Interviewer: The target is D-dopachrome decarboxylase from Neoheterodontei, possibly just one domain of it: MPLCFIYTNLKSECFGEDFEENFISCLADTLSKPKDRITVILNAGSRMTYAGEKQDGVLCQIHSIGVFDQERNPDYFHKLCSWLSAETKLEPSRITLQFIDLPAHMVKKGL

The starting antibody Fv is: VH: QVQLQQPGAELVKPGASVKLSCKASGYDFTLYAINWVKQRPGQGLEWIGNIIGAVNYINYNEKFKRKATLTVDTSSSTAYMQLSSLTSDDSAVYYCVRDFGSNSEPSYWGQGTLVTVSA VL: DIVMTQAAPSVSVTPGESVSISCRSSKSLEPSVGSYRLYWFLQRPGQSPQLLIYRASNRASGVPDRFSGSGSGTAFTLRISRVEAEDVGVYYCLQNFGRPETFGAGTKLELK

Where do they meet?

Designer: The heavy chain covers a helical patch of the target that includes H78, K79, S82, W83 and E87, with N22 and P92 nearby. The light chain reaches target N9, K11, E13, C14 and K89. Numbering runs sequentially along each chain, without an antibody scheme. All the structures and binding changes here are computed, and none is measured in a lab.

Interviewer: Take heavy-chain L31D, Y57L and S102Q together. L31 rests on target H78, S82 and P92. Y57 lies against N22, W83 and E87, hydrogen bonding to N22, while S102 grazes E91. What happens?

Designer: The mutant is predicted to impair binding severely, and the starting design remains the baseline. No reliable pose emerges, so there are no new contacts to read. Charging a packed leucine and removing an aromatic ring could both be costly, but the effects can't be separated.

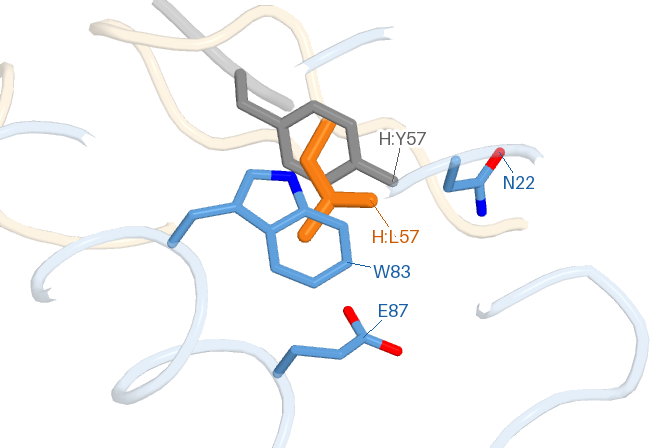
Heavy-chain Y57L near target N22, W83 and E87, with the old side chain gray, the new one orange and target residues blue. Throughout, dashed lines are the polar contacts of just the one model drawn; a bond that most other predictions lack is treated as absent in the text.

Interviewer: What about heavy-chain V55I with light-chain V33M and F97P? V55 touches target K79 and W83, V33 touches N9, and F97 covers E13 and C14.

Designer: That combination is predicted to destabilize the complex. I55 keeps the valine's partners, but M33 only brushes target K11, and P97 only brushes K89. Heavy-chain Y57 also leaves N22. Looser light-chain packing may contribute, though no single mutation can be blamed.

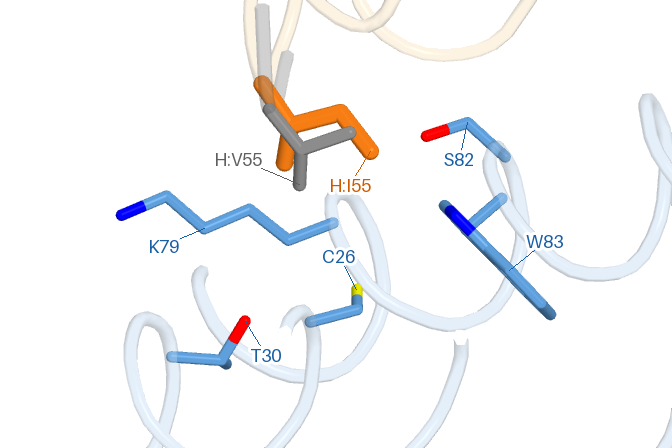
Heavy-chain V55I beside target K79 and W83.

Interviewer: And heavy-chain A54G and N103Y with light-chain E101D? A54 sits against target K79, N103 barely reaches E91 and R94, and E101 forms a salt bridge with K89.

Designer: These are predicted to be very harmful, leaving no trustworthy pose. Glycine removes a packing methyl, tyrosine adds bulk and aspartate shortens the acid's reach. Any of them could matter.

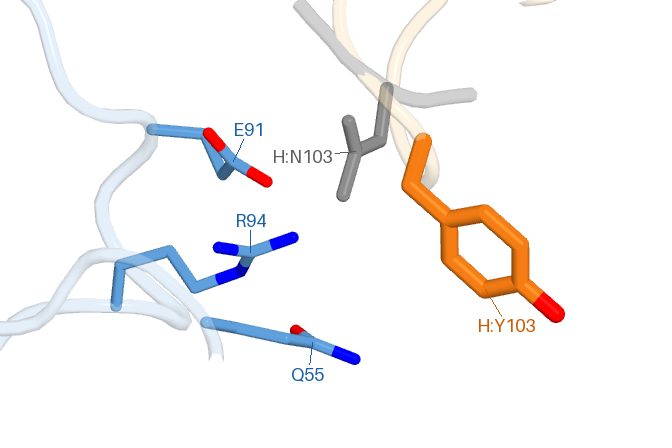
Heavy-chain N103Y near target Q55, E91 and R94.

Interviewer: How does light-chain F97L fare alone, replacing the CDR-L3 ring on target E13 and C14?

Designer: It is predicted to improve binding and becomes the baseline. L97 only skims target C14 and K89, but contacts shift elsewhere. Light-chain E30 trades a backbone hydrogen bond to target K11 for a salt bridge, light-chain P31 bonds to K11 backbone to backbone, and heavy-chain S104 gains a backbone bond to E91. The benefit may come from this resettling more than from leucine's own contacts.

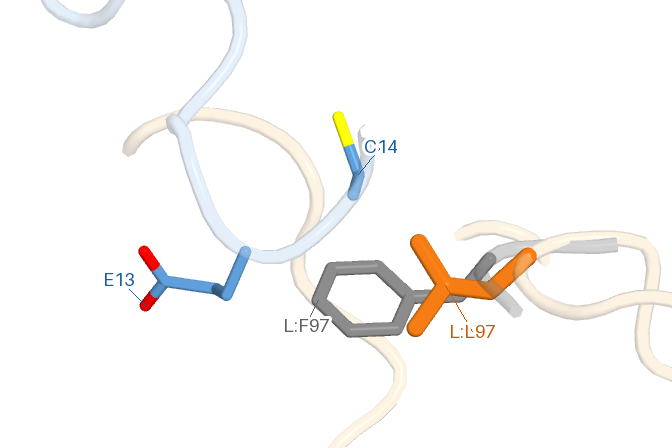
Light-chain F97L beside target E13 and C14.

Interviewer: In this baseline, heavy-chain V55 leans on target K79. What does V55N do?

Designer: It is predicted to be harmless, with no clear gain, so valine stays. N55 hydrogen bonds to the backbone of target K79, while heavy-chain Y57 loses its bond to N22. The position seems to accept either a polar or a nonpolar contact.

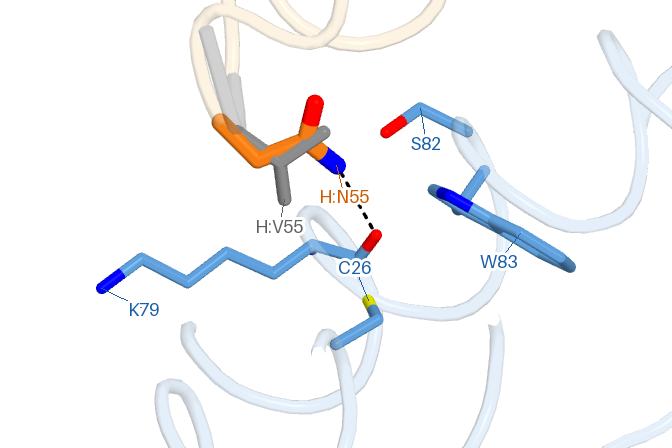
Heavy-chain V55N beside target K79 and W83.

Interviewer: Then heavy-chain Y57D? The tyrosine bonds to target N22 and lies against W83 and E87.

Designer: The change is predicted to destabilize the complex greatly. D57 touches and hydrogen bonds to W83, but puts a negative charge beside E87. Heavy-chain I52 loses W83, and heavy-chain N59 loses its bond to E87. A short side chain probably can't replace the ring's broad surface, and repulsion may add to the cost.

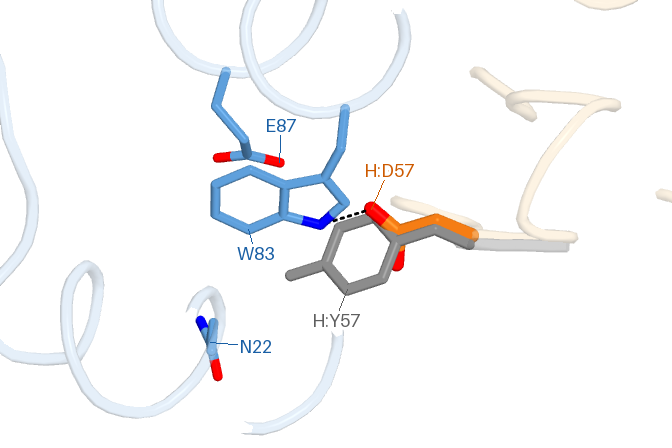
Heavy-chain Y57D among target N22, W83 and E87.

Interviewer: Light-chain N96 hydrogen bonds to target K89 through both backbone and side chain. How about N96T?

Designer: It is predicted to impair binding. T96 keeps only the backbone bond, and heavy-chain L31, I52 and A54 each lose some packing on the target helix. Asparagine's amide may help position K89 and steady the wider interface.

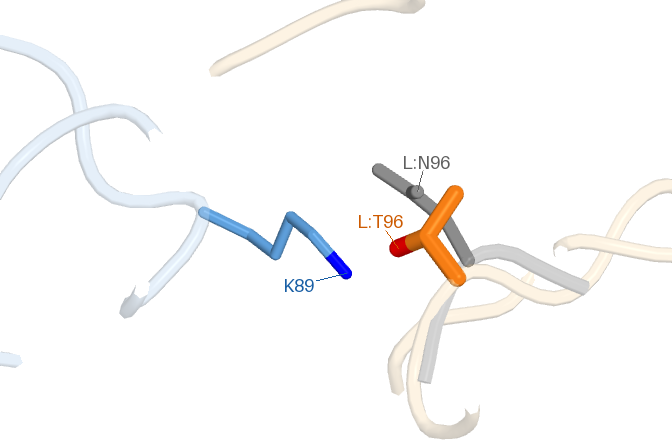
Light-chain N96T beside target K89.

Interviewer: Heavy-chain N103, in CDR-H3, hardly touches target E91 and R94. What comes of N103E?

Designer: Binding is predicted to stay about the same, and the baseline stands. E103 forms a salt bridge with R94, but heavy-chain S104 loses its bond to E91, and light-chain R55 ends up near the similarly charged R94. The gains and losses may cancel.

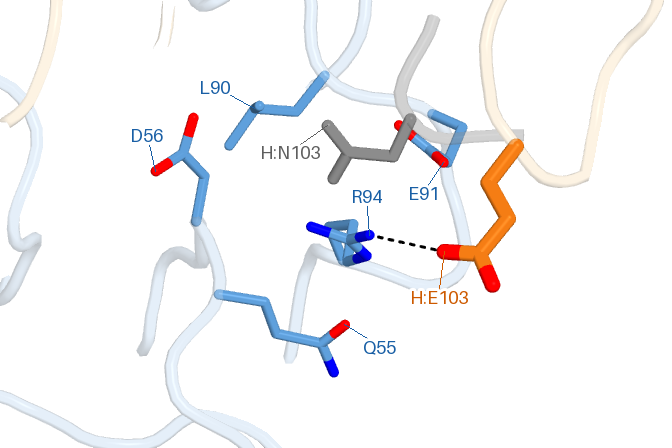
Heavy-chain N103E near target E91 and R94.

Interviewer: Consider heavy-chain N59D with light-chain P31I and N96Y. N59 bonds to target E87, P31 touches C14 and bonds to the K11 backbone, and N96 bonds to K89.

Designer: Together they are predicted to be harmful. I31 keeps proline's contacts and adds target L10, but D59 has no lasting partner, and Y96 rests on K89 without hydrogen bonding. An acid is a poor match for E87, and the loss at K89 echoes N96T, though neither effect is isolated here.

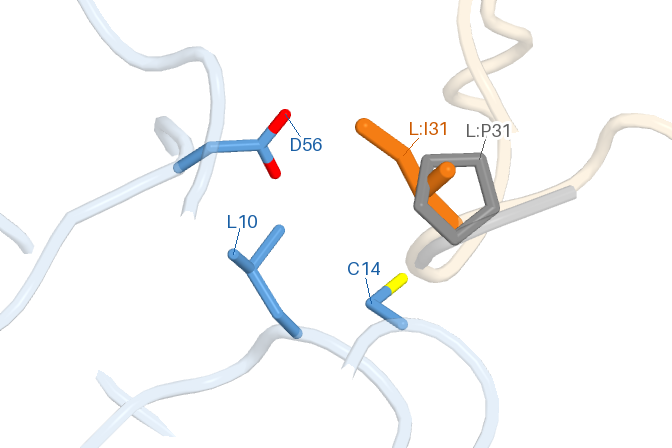
Light-chain P31I near target L10 and C14.

Interviewer: Light-chain R37 lies along target K89 and bonds to the backbone of T88. What about R37L?

Designer: That is predicted to destabilize the complex. L37 still touches K89, but has no group to bond with T88. Heavy-chain Y57 and N59 also lose their bonds to target N22 and E87. Arginine's polar tip seems to supply an anchor that packing alone can't.

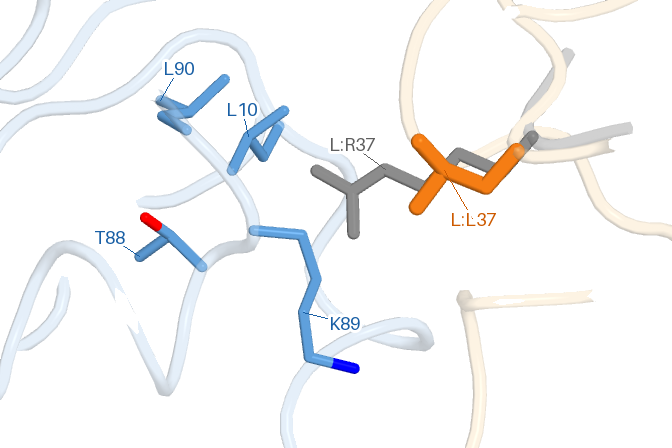
Light-chain R37L beside target T88 and K89.

Interviewer: And light-chain P31A? The proline, in CDR-L1, touches target C14 and shares a backbone bond with K11.

Designer: This mutant is predicted to improve binding greatly, and it is the new baseline. A31 keeps the backbone bond and gives up C14. Light-chain E30 now nestles against target K11, while light-chain S32 leaves L10. Removing proline's ring may let the loop settle better, but these modest shifts don't explain so large a gain.

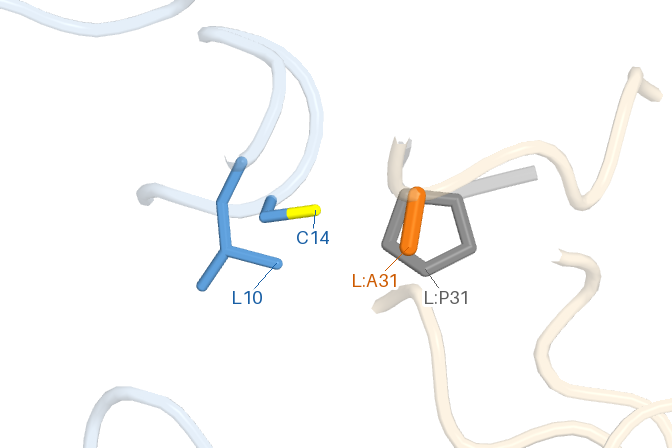
Light-chain P31A near target L10 and C14.

Interviewer: From there, take heavy-chain L31I, Y57N and N59D. L31 contacts target C81, S82 and P92, Y57 contacts N22 and W83, and N59 bonds to E87.

Designer: The set is predicted to be highly harmful. I31 touches target H78 and P92 but not C81 or S82. N57 bonds to W83 and abandons N22, and D59 again has no steady partner. Heavy-chain I52 and A54 lose packing too. The blame can't be divided, but the result fits a need for the ring at 57, since even an uncharged replacement accompanies a large loss.

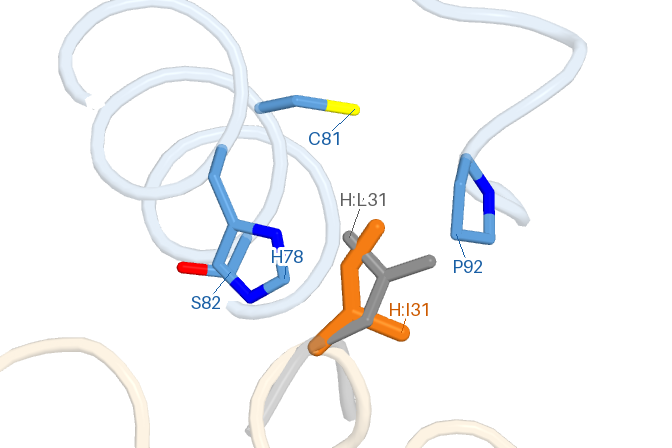
Heavy-chain L31I among target H78, C81, S82 and P92.

Interviewer: What about heavy-chain I34M with light-chain S35T and L97F? I34 has no stable target contact, S35 grazes target D56, and L97 skims E13, C14 and K89.

Designer: They are predicted to stabilize the complex, so all three enter the baseline. M34 still has no lasting contact, T35 brushes target K54 and D56, and F97 again covers E13 and C14. Light-chain S32 regains target L10, and light-chain R55 bonds to the K89 backbone. Since leucine was favored at 97 earlier, the ring's value may depend on its surroundings, now including light-chain A31. The other two mutations could equally account for the gain.

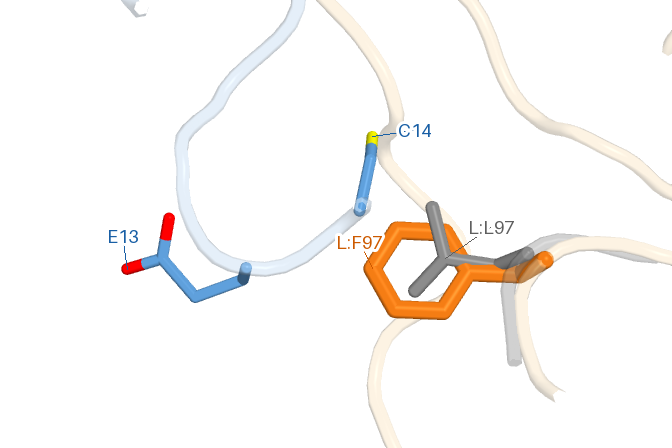
Light-chain L97F beside target E13 and C14.

Interviewer: Heavy-chain D28 touches and hydrogen bonds to target H78. What does D28T do?

Designer: It is predicted to leave binding essentially unchanged, and aspartate stays. T28 barely reaches H78, but heavy-chain T30 picks up a hydrogen bond to it, which may compensate.

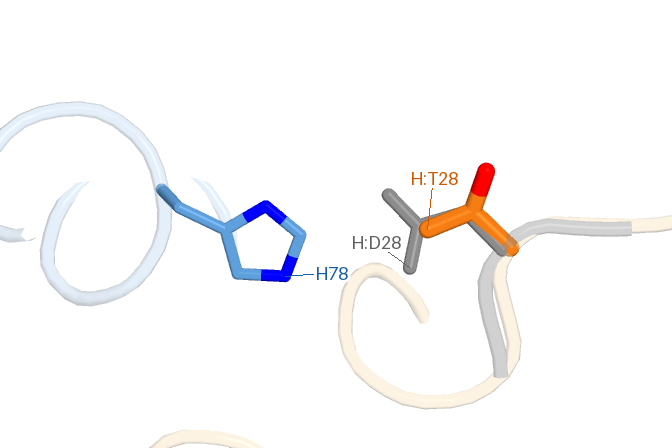
Heavy-chain D28T beside target H78.

Interviewer: Light-chain R55 bonds to the backbone of target K89 and forms a salt bridge with E91. How does R55Y fare?

Designer: The swap is predicted to be harmless but no better, so it isn't kept. Y55 only grazes K89, while light-chain N96 gains packing there. The arginine's interactions appear dispensable, perhaps because other binder residues already hold K89.

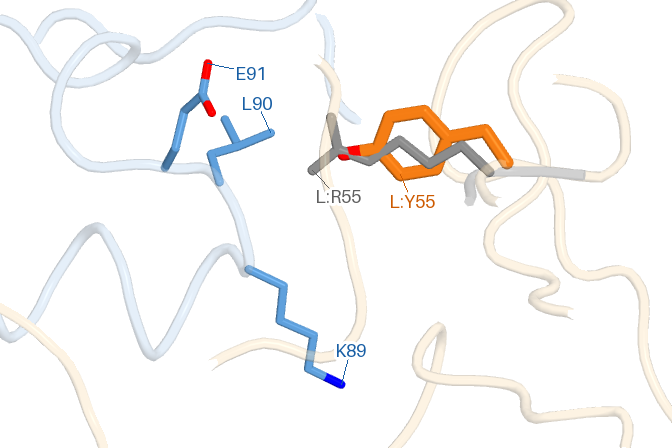
Light-chain R55Y near target K89, L90 and E91.

Interviewer: And heavy-chain D28L, replacing the aspartate that bonds to target H78?

Designer: Binding is predicted to hold level, and the baseline is unchanged. L28 rests on H78 as heavy-chain L31 loses that contact, and heavy-chain T30 again supplies the hydrogen bond. That backup may be why the position tolerates such different side chains.

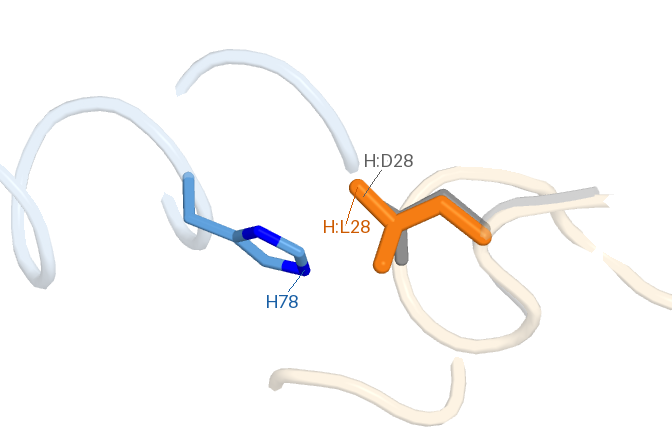
Heavy-chain D28L beside target H78.

Interviewer: Which design is best overall?

Designer: The current baseline, which is predicted to bind far better than the start, with a confidently modelled interface. It carries heavy-chain I34M and light-chain P31A and S35T, with light-chain 97 back at phenylalanine: VH: QVQLQQPGAELVKPGASVKLSCKASGYDFTLYAMNWVKQRPGQGLEWIGNIIGAVNYINYNEKFKRKATLTVDTSSSTAYMQLSSLTSDDSAVYYCVRDFGSNSEPSYWGQGTLVTVSA VL: DIVMTQAAPSVSVTPGESVSISCRSSKSLEASVGTYRLYWFLQRPGQSPQLLIYRASNRASGVPDRFSGSGSGTAFTLRISRVEAEDVGVYYCLQNFGRPETFGAGTKLELK

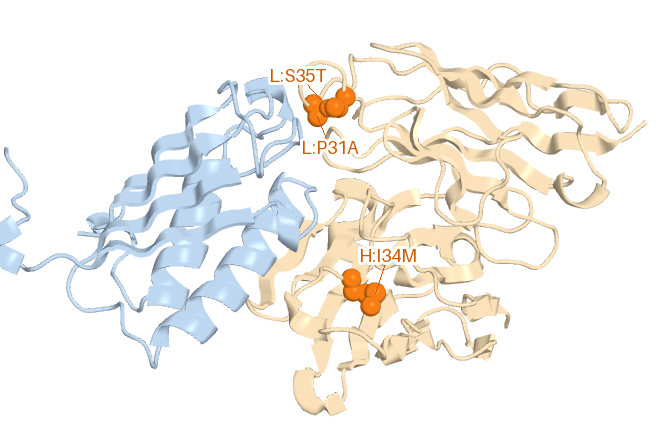
The final complex, with the target pale blue, the binder pale orange and side chains that differ from the start as orange spheres.

Interviewer: So what does this target want from a binder?

Designer: The predictions favor broad packing on the target helix around W83, with tyrosine at heavy-chain 57 supported by heavy-chain L31, I52 and A54. Target E87 is met by a neutral hydrogen-bond donor, heavy-chain N59, and a positive charge, light-chain R99. Around target T88 and K89, they favor the polar side chains of light-chain R37 and N96, with light-chain E101 providing a salt bridge. Near target K11, alanine is preferred to proline at light-chain 31, beside the acidic light-chain E30.

Heavy-chain 28, 55 and 103 and light-chain 55 tolerate some change, and the choice at light-chain 97 may depend on context. The predictions argue against shrinking heavy-chain Y57, placing acids beside target E87, or removing the hydrogen-bonding groups of light-chain R37 and N96.